Side-chain substitutions in a minibinder directed at a Flavobacteriaceae GDSL family lipase

A site made mostly of loops asks a binder to satisfy exposed backbone groups and charged side chains, which water already solvates well, while also covering the nonpolar surface between them. Here that site belongs to a GDSL family lipase from Flavobacteriaceae, possibly one domain of a larger protein, and the binder has 86 residues. All structures and binding effects are computed and have yet to be tested by experiment.

Target sequence: MSKSFLPIVFLLLLFSCKEKSQKMYNSTNKLIKYSGRFEKISDTKTALISSASSAEFTVKGDSVTIYVQSENTVRNYFVIAINDEYQKRYKLEGDSIQKITLKTPKKESNKIGIYKATEASSGNIIFHGFDAFDLISTDEKPFLIEFIGDSITCGALADNSDIDCNEGEYIDQHNAYLAYGPRLARTLNADFILSSVSGMGMYRNWNDENIEEPIMPQVYENLYLNTDSSKKYAFKTQPDMVSICLGTNDMSDGDGVKNRLPFNEEKYTENYINFVETIYSHYPNTQVVLLNSPMVSGDKNTTLISCLKNVKDHFKDKEIKIFEFDELLVNGCNYHPSIQDHKEIATQLLPFFKQVLNQ

Starting binder sequence: SLKEDFERVEAYFRELSRESGGKPFTAEEFRRRLPNQTPNEELLEIIERALRLAEKNGDTRYDAPRALMILGEIYFGLHFPGERKF

A model of the two together, with the target as the first chain:
């Protein structure tokens, strides 16, 4: 009796021990979903360029090992999310390939997302690929939203959890994944693209009258959001909605040292109109919305809203809508929105975005 | 230090905002409400520069949140020299 049962039990255990090992998947695998601004560097390397640019992939099994590298030889940051839930902001120090092993939830499959936390100017995050037991297609989202903006849209100065305010470098408090745009898109079950550069405006930048530096309309069509026009953004994926938050830097008084001209309503409005025409030239069927700023108040805000209304009125045959923040949300570093402020911004925008997307 | 003196000025304006219920005040009232005992002459000069710039641009009324924003922009330029971002 005992000898006949023992061989059967051992045979079943041996079959269980012959499970498959993990496979190596390169960053160029067709089942990886890239969003934002990215570039294939080689057959095994893909650059994540600007804020919240991402690689998403859906795996089976209980673990995944990710291979990432910073081009910046000092440091850079990226975020990992699992099933659209924030896990951690990772610091990459130096430029060596880093290996990160994640334990995944007990589900049939799990979506892994890697998001650049920092802006294009900080240098690329190079995604090499991952080890996993199996790779399947990632579910498509019903909507795509593009967010065009500046430091607020980038999530600059929002995350002081590692390095406190006014310490370290400017990049050290960036978290684009926790900025208002990606928060809002996740709530709406939408994909997102950020096209944003800190300090940039519509006709002038923070502390520059468009003399030394390019403005957002001058870099928007370039893949790297800078003056390098040798690599163009393809505008391949059509957003259902484009949200624009630019004007904070145009309204700024600057650093109190460099000469700063009075705000020019006509230049701002004219450049804004031309920029919206550029957006429609790439996205003829998108819904454009205009935001004022959670960093602008008082008479400056009255002027800003007046300019936005003139932009809307120029496009009579388009259904451009304006959202107005009515208070400052500036509890983060250097009077930028905090992570909690970004959550509040997303909460206030949600009913407005639902209305626009359901029309 | 500049950072410590800035934080003291910031604390003054946060308390003022709380006490005033957000009522606006003039540039002269803003000057008068600055901490009298900051040892940092660089910070005082920066604050005066901000007030003159705001007056030049027609900003004649302040509330405490706006005063903090002006100070924040100037302090940002000092802390991140060569950065063009805000």
């Amino acid at each position: 009796m005992s000898k006949s049962f023992l061989p059967i039990v051992f045979l079943l255990l041996l079959f269980s021990c012959k499970e498959k090992s993990q496979k190596m998947y390169n960053s160029t695998n067709k089942l990886i979903k890239y969003s934002g601004r990215f570039e294939k560097i080689s057959d095994t390397k893909t650059a994540l360029i600007s804020s919240a640019s991402s690689a998403e992939f859906t795996v089976k099994g209980d673990s995944v090992t990710i291979y990432v590298q910073s081009e910046n030889t000092v440091r850079n940051y990226f975020v990992i999310a699992i099933n659209d839930e924030y896990q951690k902001r990772y610091k990459l120090e130096g430029d060596s390939i880093q290996k990160i092993t994640l334990k995944t939830p007990k589900k049939e499959s799990n979506k892994i997302g890697i998001y650049k936390a920092t802006e294009a100017s900080s240098g690329n995050i190079i995604f090499h690929g991952f080890d996993a037991f199996d790779l399947i297609s990632t579910d498509e989202k019903p909507f795509l939203i593009e967010f065009i903006g500046d430091s607020i849209t980038c999530g600059a100065l929002a995350d002081n959890s590692d390095i406190d305010c006014n310490e370290g470098e400017y990049i050290d408090q960036h978290n684009a994944y926790l900025a208002y745009g990606p928060r809002l898109a996740r709530t709406l079950n939408a994909d997102f693209i950020l096209s944003s550069v800190s300090g940039m405006g519509m006709y002038r930048n923070w502390n520059d009258e468009n003399i030394e530096e390019p403005i957002m309309p001058q870099v928007y069509e370039n893949l790297y959001l800078n003056t390098d026009s040798s690599k163009k953004y393809a505008f391949k994926t059509q957003p259902d909605m484009v949200s624009i938050c630019l004007g904070t830097n145009d309204m700024s008084d600057g650093d109190g040292v460099k000469n700063r001209l009075p705000f020019n309503e006509e230049k701002y409005t004219e450049n804004y109109i031309n920029f919206v025409e550029t957006i429609y030239s790439h996205y003829p069927n998108t819904q454009v919305v205009l935001l004022n700023s959670p960093m602008v108040s008082g008479d400056k805000n009255t002027t800003l809203i007046s300019c936005l209304k003139n932009v809307k009125d120029h496009f009579k045959d388009k259904e451009i809508k304006i959202f107005e923040f009515d208070e400052l949300l500036v509890n983060g570093c250097n009077y930028h929105p905090s992570i909690q402020d970004h959550k509040e911004i997303a909460t206030q925008l949600l009913p407005f975005f639902k209305q626009v997307l359901n029309q | 230090s500049l950072k410590e003196d800035f934080e003291r000025v910031e604390a003054y304006f946060r308390e003022l905002s709380r006490e005033s219920g957000g009522k606006p005040f003039t540039a002269e009232e803003f000057r008068r409400r600055l901490p009298n005992q900051t040892p940092n002459e660089e910070l005082l000069e920066i604050i005066e520069r901000a007030l003159r710039l705001a007056e030049k641009n027609g900003d004649t009324r302040y509330d405490a949140p706006r005063a903090l924003m002006i100070l924040g922009e100037i302090y940002f330029g000092l802390h991140f020299p060569g950065e063009r971002k805000f």

Each variant is built on, and compared with, the running best, which is initially the starting design. Mutated positions always belong to the binder.

Glu10→Asp + Lys85→Leu leaves a weaker predicted binder. Glu10, in the first helix, hydrogen-bonds to and rests against target Tyr335, while Lys85, in the C-terminal loop, hydrogen-bonds to target Ser121 and lies along Tyr170 and Ser198. The variant has no reliable bound arrangement. Aspartate's shorter reach or leucine's lack of an amine could be responsible, and neither mutation is kept.

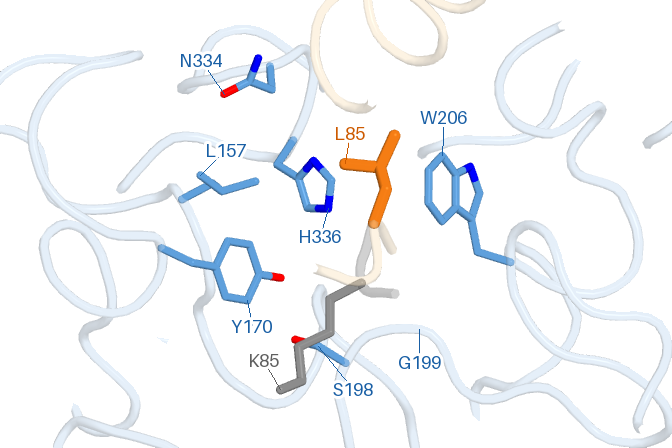
Lys85→Leu near target Tyr170, Ser198 and Trp206, with the old side chain in gray, the new one in orange and target residues in blue. Dashes in these pictures mark polar contacts in a single prediction; the text counts only contacts that most of the models share.

For Phe86→Pro, predicted binding is down. The terminal phenylalanine contacts target Trp206 and His336, and its backbone hydrogen-bonds to Ser151. With proline, the binder cannot be placed with confidence. Removing the aromatic ring and constraining the backbone may both contribute, and Phe86 stays.

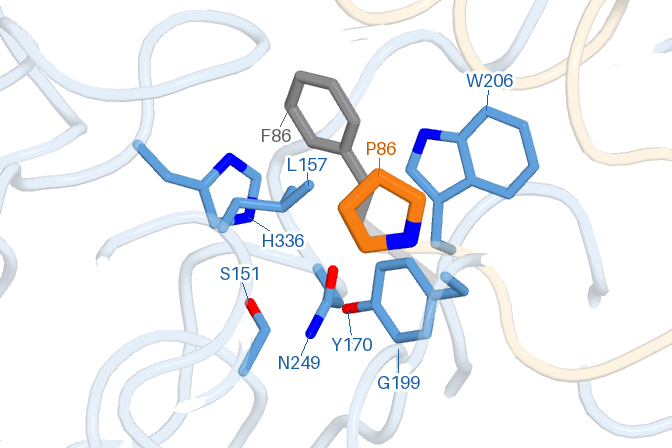
Phe86→Pro with target Ser151, Trp206 and His336.

Ile46→Arg reads as a large gain in predicted affinity. Isoleucine, in the third helix, has no consistent partner on the target. Arginine forms a salt bridge with target Asp255, hydrogen-bonds to its backbone and lies across Gly256 and Val257, so a long cationic side chain appears well matched to this acidic loop. Binder Glu73 also settles against target Trp206 and Ser252, although it nears the like-charged Asp253, and hydrogen bonds from Glu73 to Ser252 and from binder Asn57 to Asp253 are lost. This variant becomes the running best.

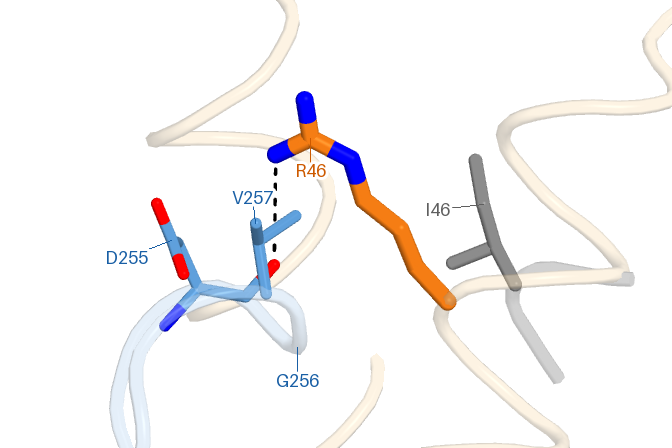
Ile46→Arg with target Asp255, Gly256 and Val257.

Given Gly72→Leu, binding is expected to be greatly diminished. Gly72, in the fourth helix, only grazes target Asn334 and Tyr335, and the leucine variant yields no dependable complex. The helix probably passes too close to the target to admit a branched side chain, so glycine is retained.

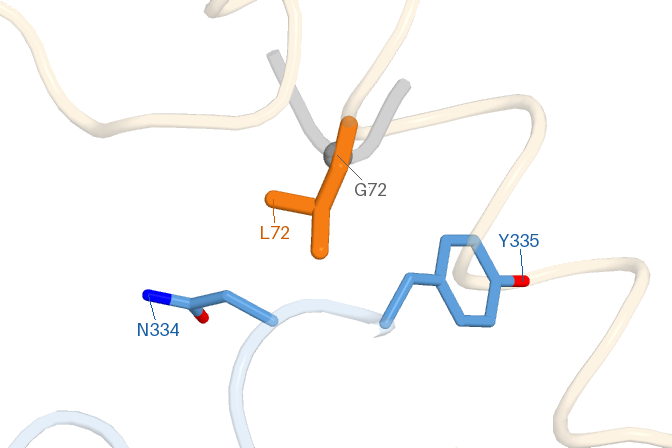
Gly72→Leu with target Asn334 and Tyr335.

Ile74→Lys is annotated as strongly affinity-reducing in the prediction. Ile74, on the same helix, makes only glancing contact with target Gly254, Asp255 and Gly256, yet lysine leaves the binding mode unresolved. Such light contacts do not explain the loss, though isoleucine may support the binder's own packing. The mutation is dropped.

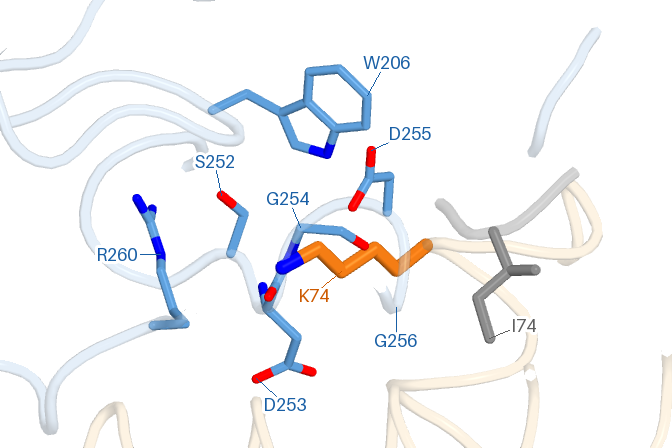
Ile74→Lys, laid onto the earlier design's pose, with target Gly254, Asp255 and Gly256.

Leu68→Met + Arg84→Met leaves a binder predicted to be about equally good. In the fourth helix, methionine lies against target Tyr335 just as leucine does. In the C-terminal loop, Arg84 gives up salt bridges with target Glu212 and Glu213, and its replacement merely brushes Trp206. Those ion pairs may be worth little in a solvated setting, unless one mutation offsets the other. The running best is unchanged.

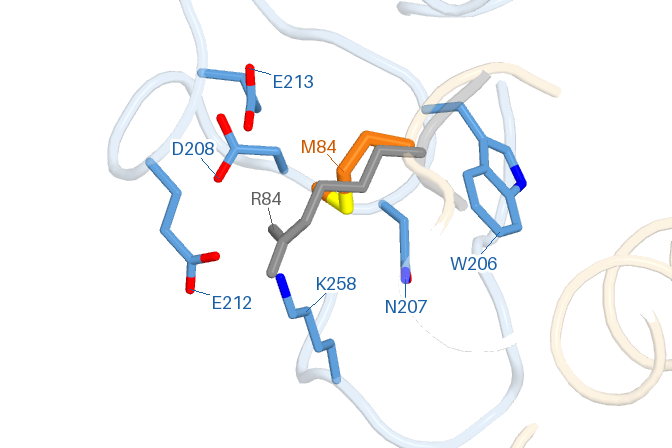
Arg84→Met with target Trp206, Glu212 and Glu213.

For Arg46→Lys, computed binding is down. Lysine keeps the charge but loses the salt bridge and backbone hydrogen bond to target Asp255, and only skims that residue, Gly256 and Val257. Elsewhere, binder Leu53 leaves target Arg260 and binder Glu10 gains packing on Tyr335. The reach and multiple donors of the guanidinium group seem to matter beyond charge alone, and Arg46 stays.

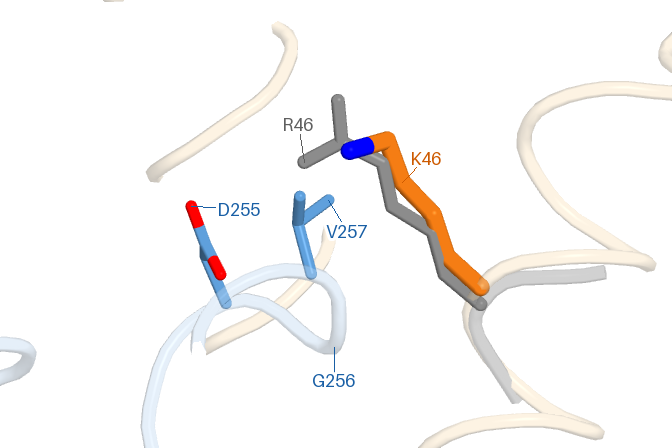
Arg46→Lys with target Asp255, Gly256 and Val257.

Arg46→Tyr + Glu73→Arg reads as a large loss in predicted affinity. Tyrosine cannot reproduce the ion pair with target Asp255. Glu73, in the fourth helix, hydrogen-bonds to target Trp206 and to the backbone of Asp253 and Gly254, and arginine cannot act as an acceptor in its place, even though it would remove the like-charge pairing with Asp253. No trustworthy pose emerges, and the mutations are discarded without their effects being separated.

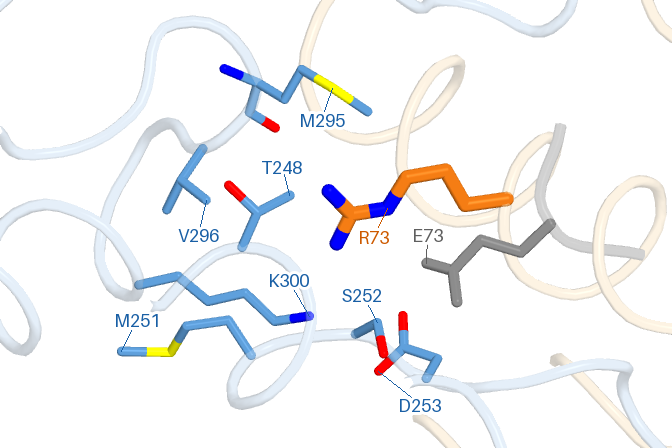
Glu73→Arg, laid onto the earlier design's pose, with target Ser252, Asp253 and Lys300.

Given Arg66→Tyr, binding is expected to be diminished. Arg66, in the fourth helix, forms a salt bridge with target Asp253 while sitting near the like-charged Lys300. Tyrosine rests against Lys300 and removes that repulsion, but forfeits the bridge. Pairing with Asp253 is apparently worth more, and arginine is retained.

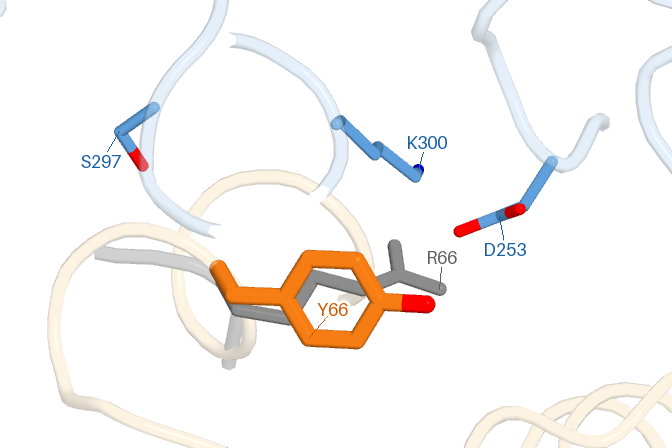
Arg66→Tyr with target Asp253, Ser297 and Lys300.

His79→Gln is annotated as affinity-enhancing in the prediction. Histidine, late in the fourth helix, contacts target Asn166 and hydrogen-bonds to its backbone. Glutamine bonds instead to target Asn334, and binder Tyr75 gains a hydrogen bond to Asn166. The flexible amide plausibly lets the helix engage both asparagines. This variant becomes the running best.

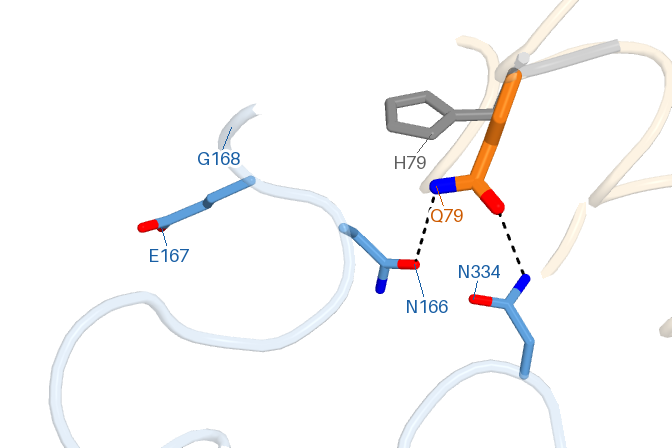
His79→Gln with target Asn166 and Asn334.

Gln79→Lys leaves a weaker predicted binder. Lysine returns to the histidine-like arrangement, against target Asn166 and bonded to its backbone, while the hydrogen bonds to Asn334 and from binder Tyr75 to Asn166 disappear. This supports the inference that the glutamine arrangement is the more favorable, and Gln79 stays.

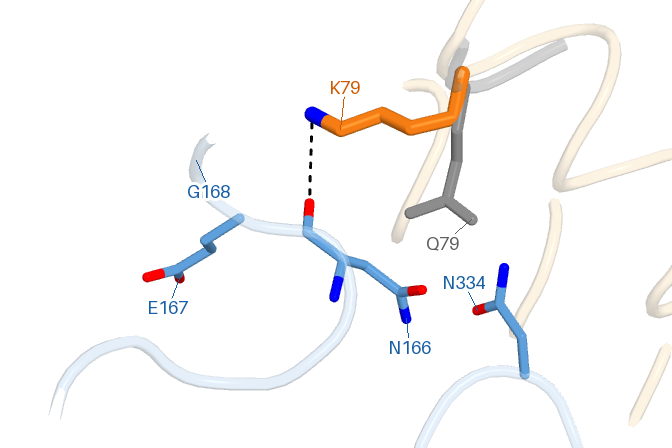
Gln79→Lys with target Asn166 and Asn334.

For Ala50→Val + Phe76→Leu, predicted binding is up. In the third helix, valine reaches target Asp255, where alanine has no stable contact. In the fourth, leucine keeps phenylalanine's contacts with target Tyr170 and Asn334 but exchanges Trp206 for Leu157. The first helix changes partners too: Phe6 and Glu7 engage target Asn166, and Arg14 bonds to the Val330 backbone. Lost in exchange are the Phe6 contact and Glu10 hydrogen bond with target Tyr335, and the bond from binder Arg49 to the Gly256 backbone. A closer overall fit may explain the gain, which cannot be assigned to either mutation alone. Both are carried forward.

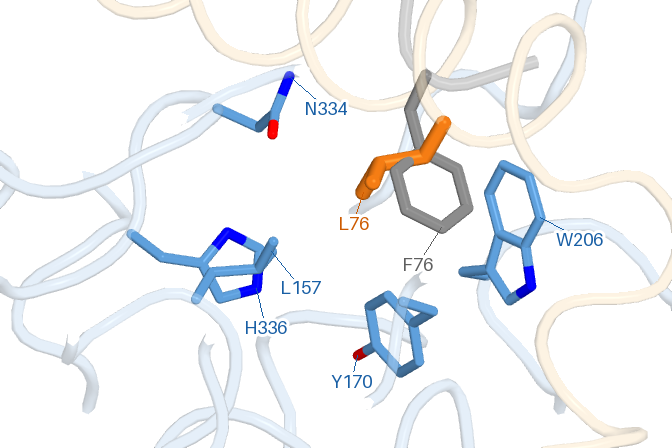
Phe76→Leu with target Leu157, Tyr170, Trp206 and Asn334.

Phe80→Tyr reads as no real difference in predicted affinity. Both rings, in the C-terminal loop, lie against target Glu169 and Tyr170. Tyrosine adds contact with Gly168 and a hydrogen bond to its backbone, while binder Arg84 loses packing on target Glu213. The new bond may only replace one made with water, and Phe80 is kept.

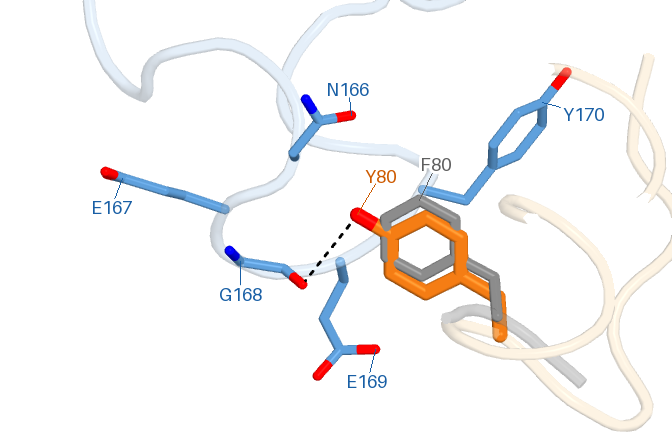
Phe80→Tyr with target Gly168, Glu169 and Tyr170.

The best design overall carries Ile46→Arg + Ala50→Val + Phe76→Leu + His79→Gln. It has a confidently modelled interface and is predicted to bind far better than the starting design.

Final binder sequence: SLKEDFERVEAYFRELSRESGGKPFTAEEFRRRLPNQTPNEELLERIERVLRLAEKNGDTRYDAPRALMILGEIYLGLQFPGERKF

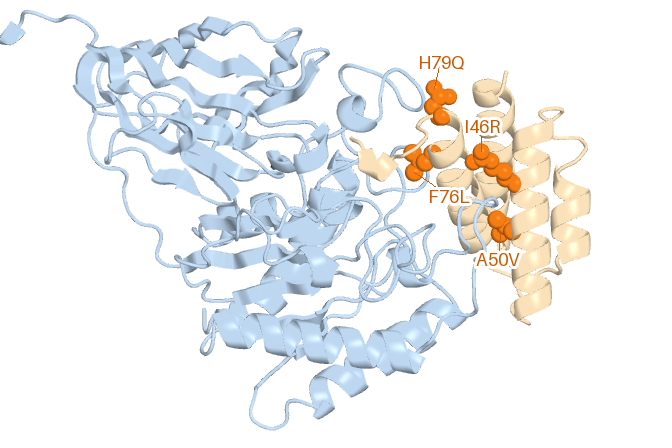
The whole final complex, with the target in pale blue, the binder in pale orange and side chains that differ from the start as orange spheres.

Along the target's acidic loop from Asp253 to Val257, the predictions favor arginine at binder positions 46 and 66, with Glu73 as a hydrogen-bond acceptor beside target Ser252 and Trp206. They also favor the aliphatic pair Val50 and Leu76, against target Asp255 and the Leu157 and Tyr170 surface respectively, and a neutral amide at position 79. Individual contacts merit caution, since the final model shows Arg46 only against Val257 and no steady contact for Gln79.

Position 80 accepts either aromatic ring tried, and positions 68 and 84 tolerate methionine together. The predictions disfavor bulk at Gly72, lysine at 46, 74 or 79, tyrosine at 66 and proline at 86, as well as the combinations of Asp10 with Leu85 and Tyr46 with Arg73.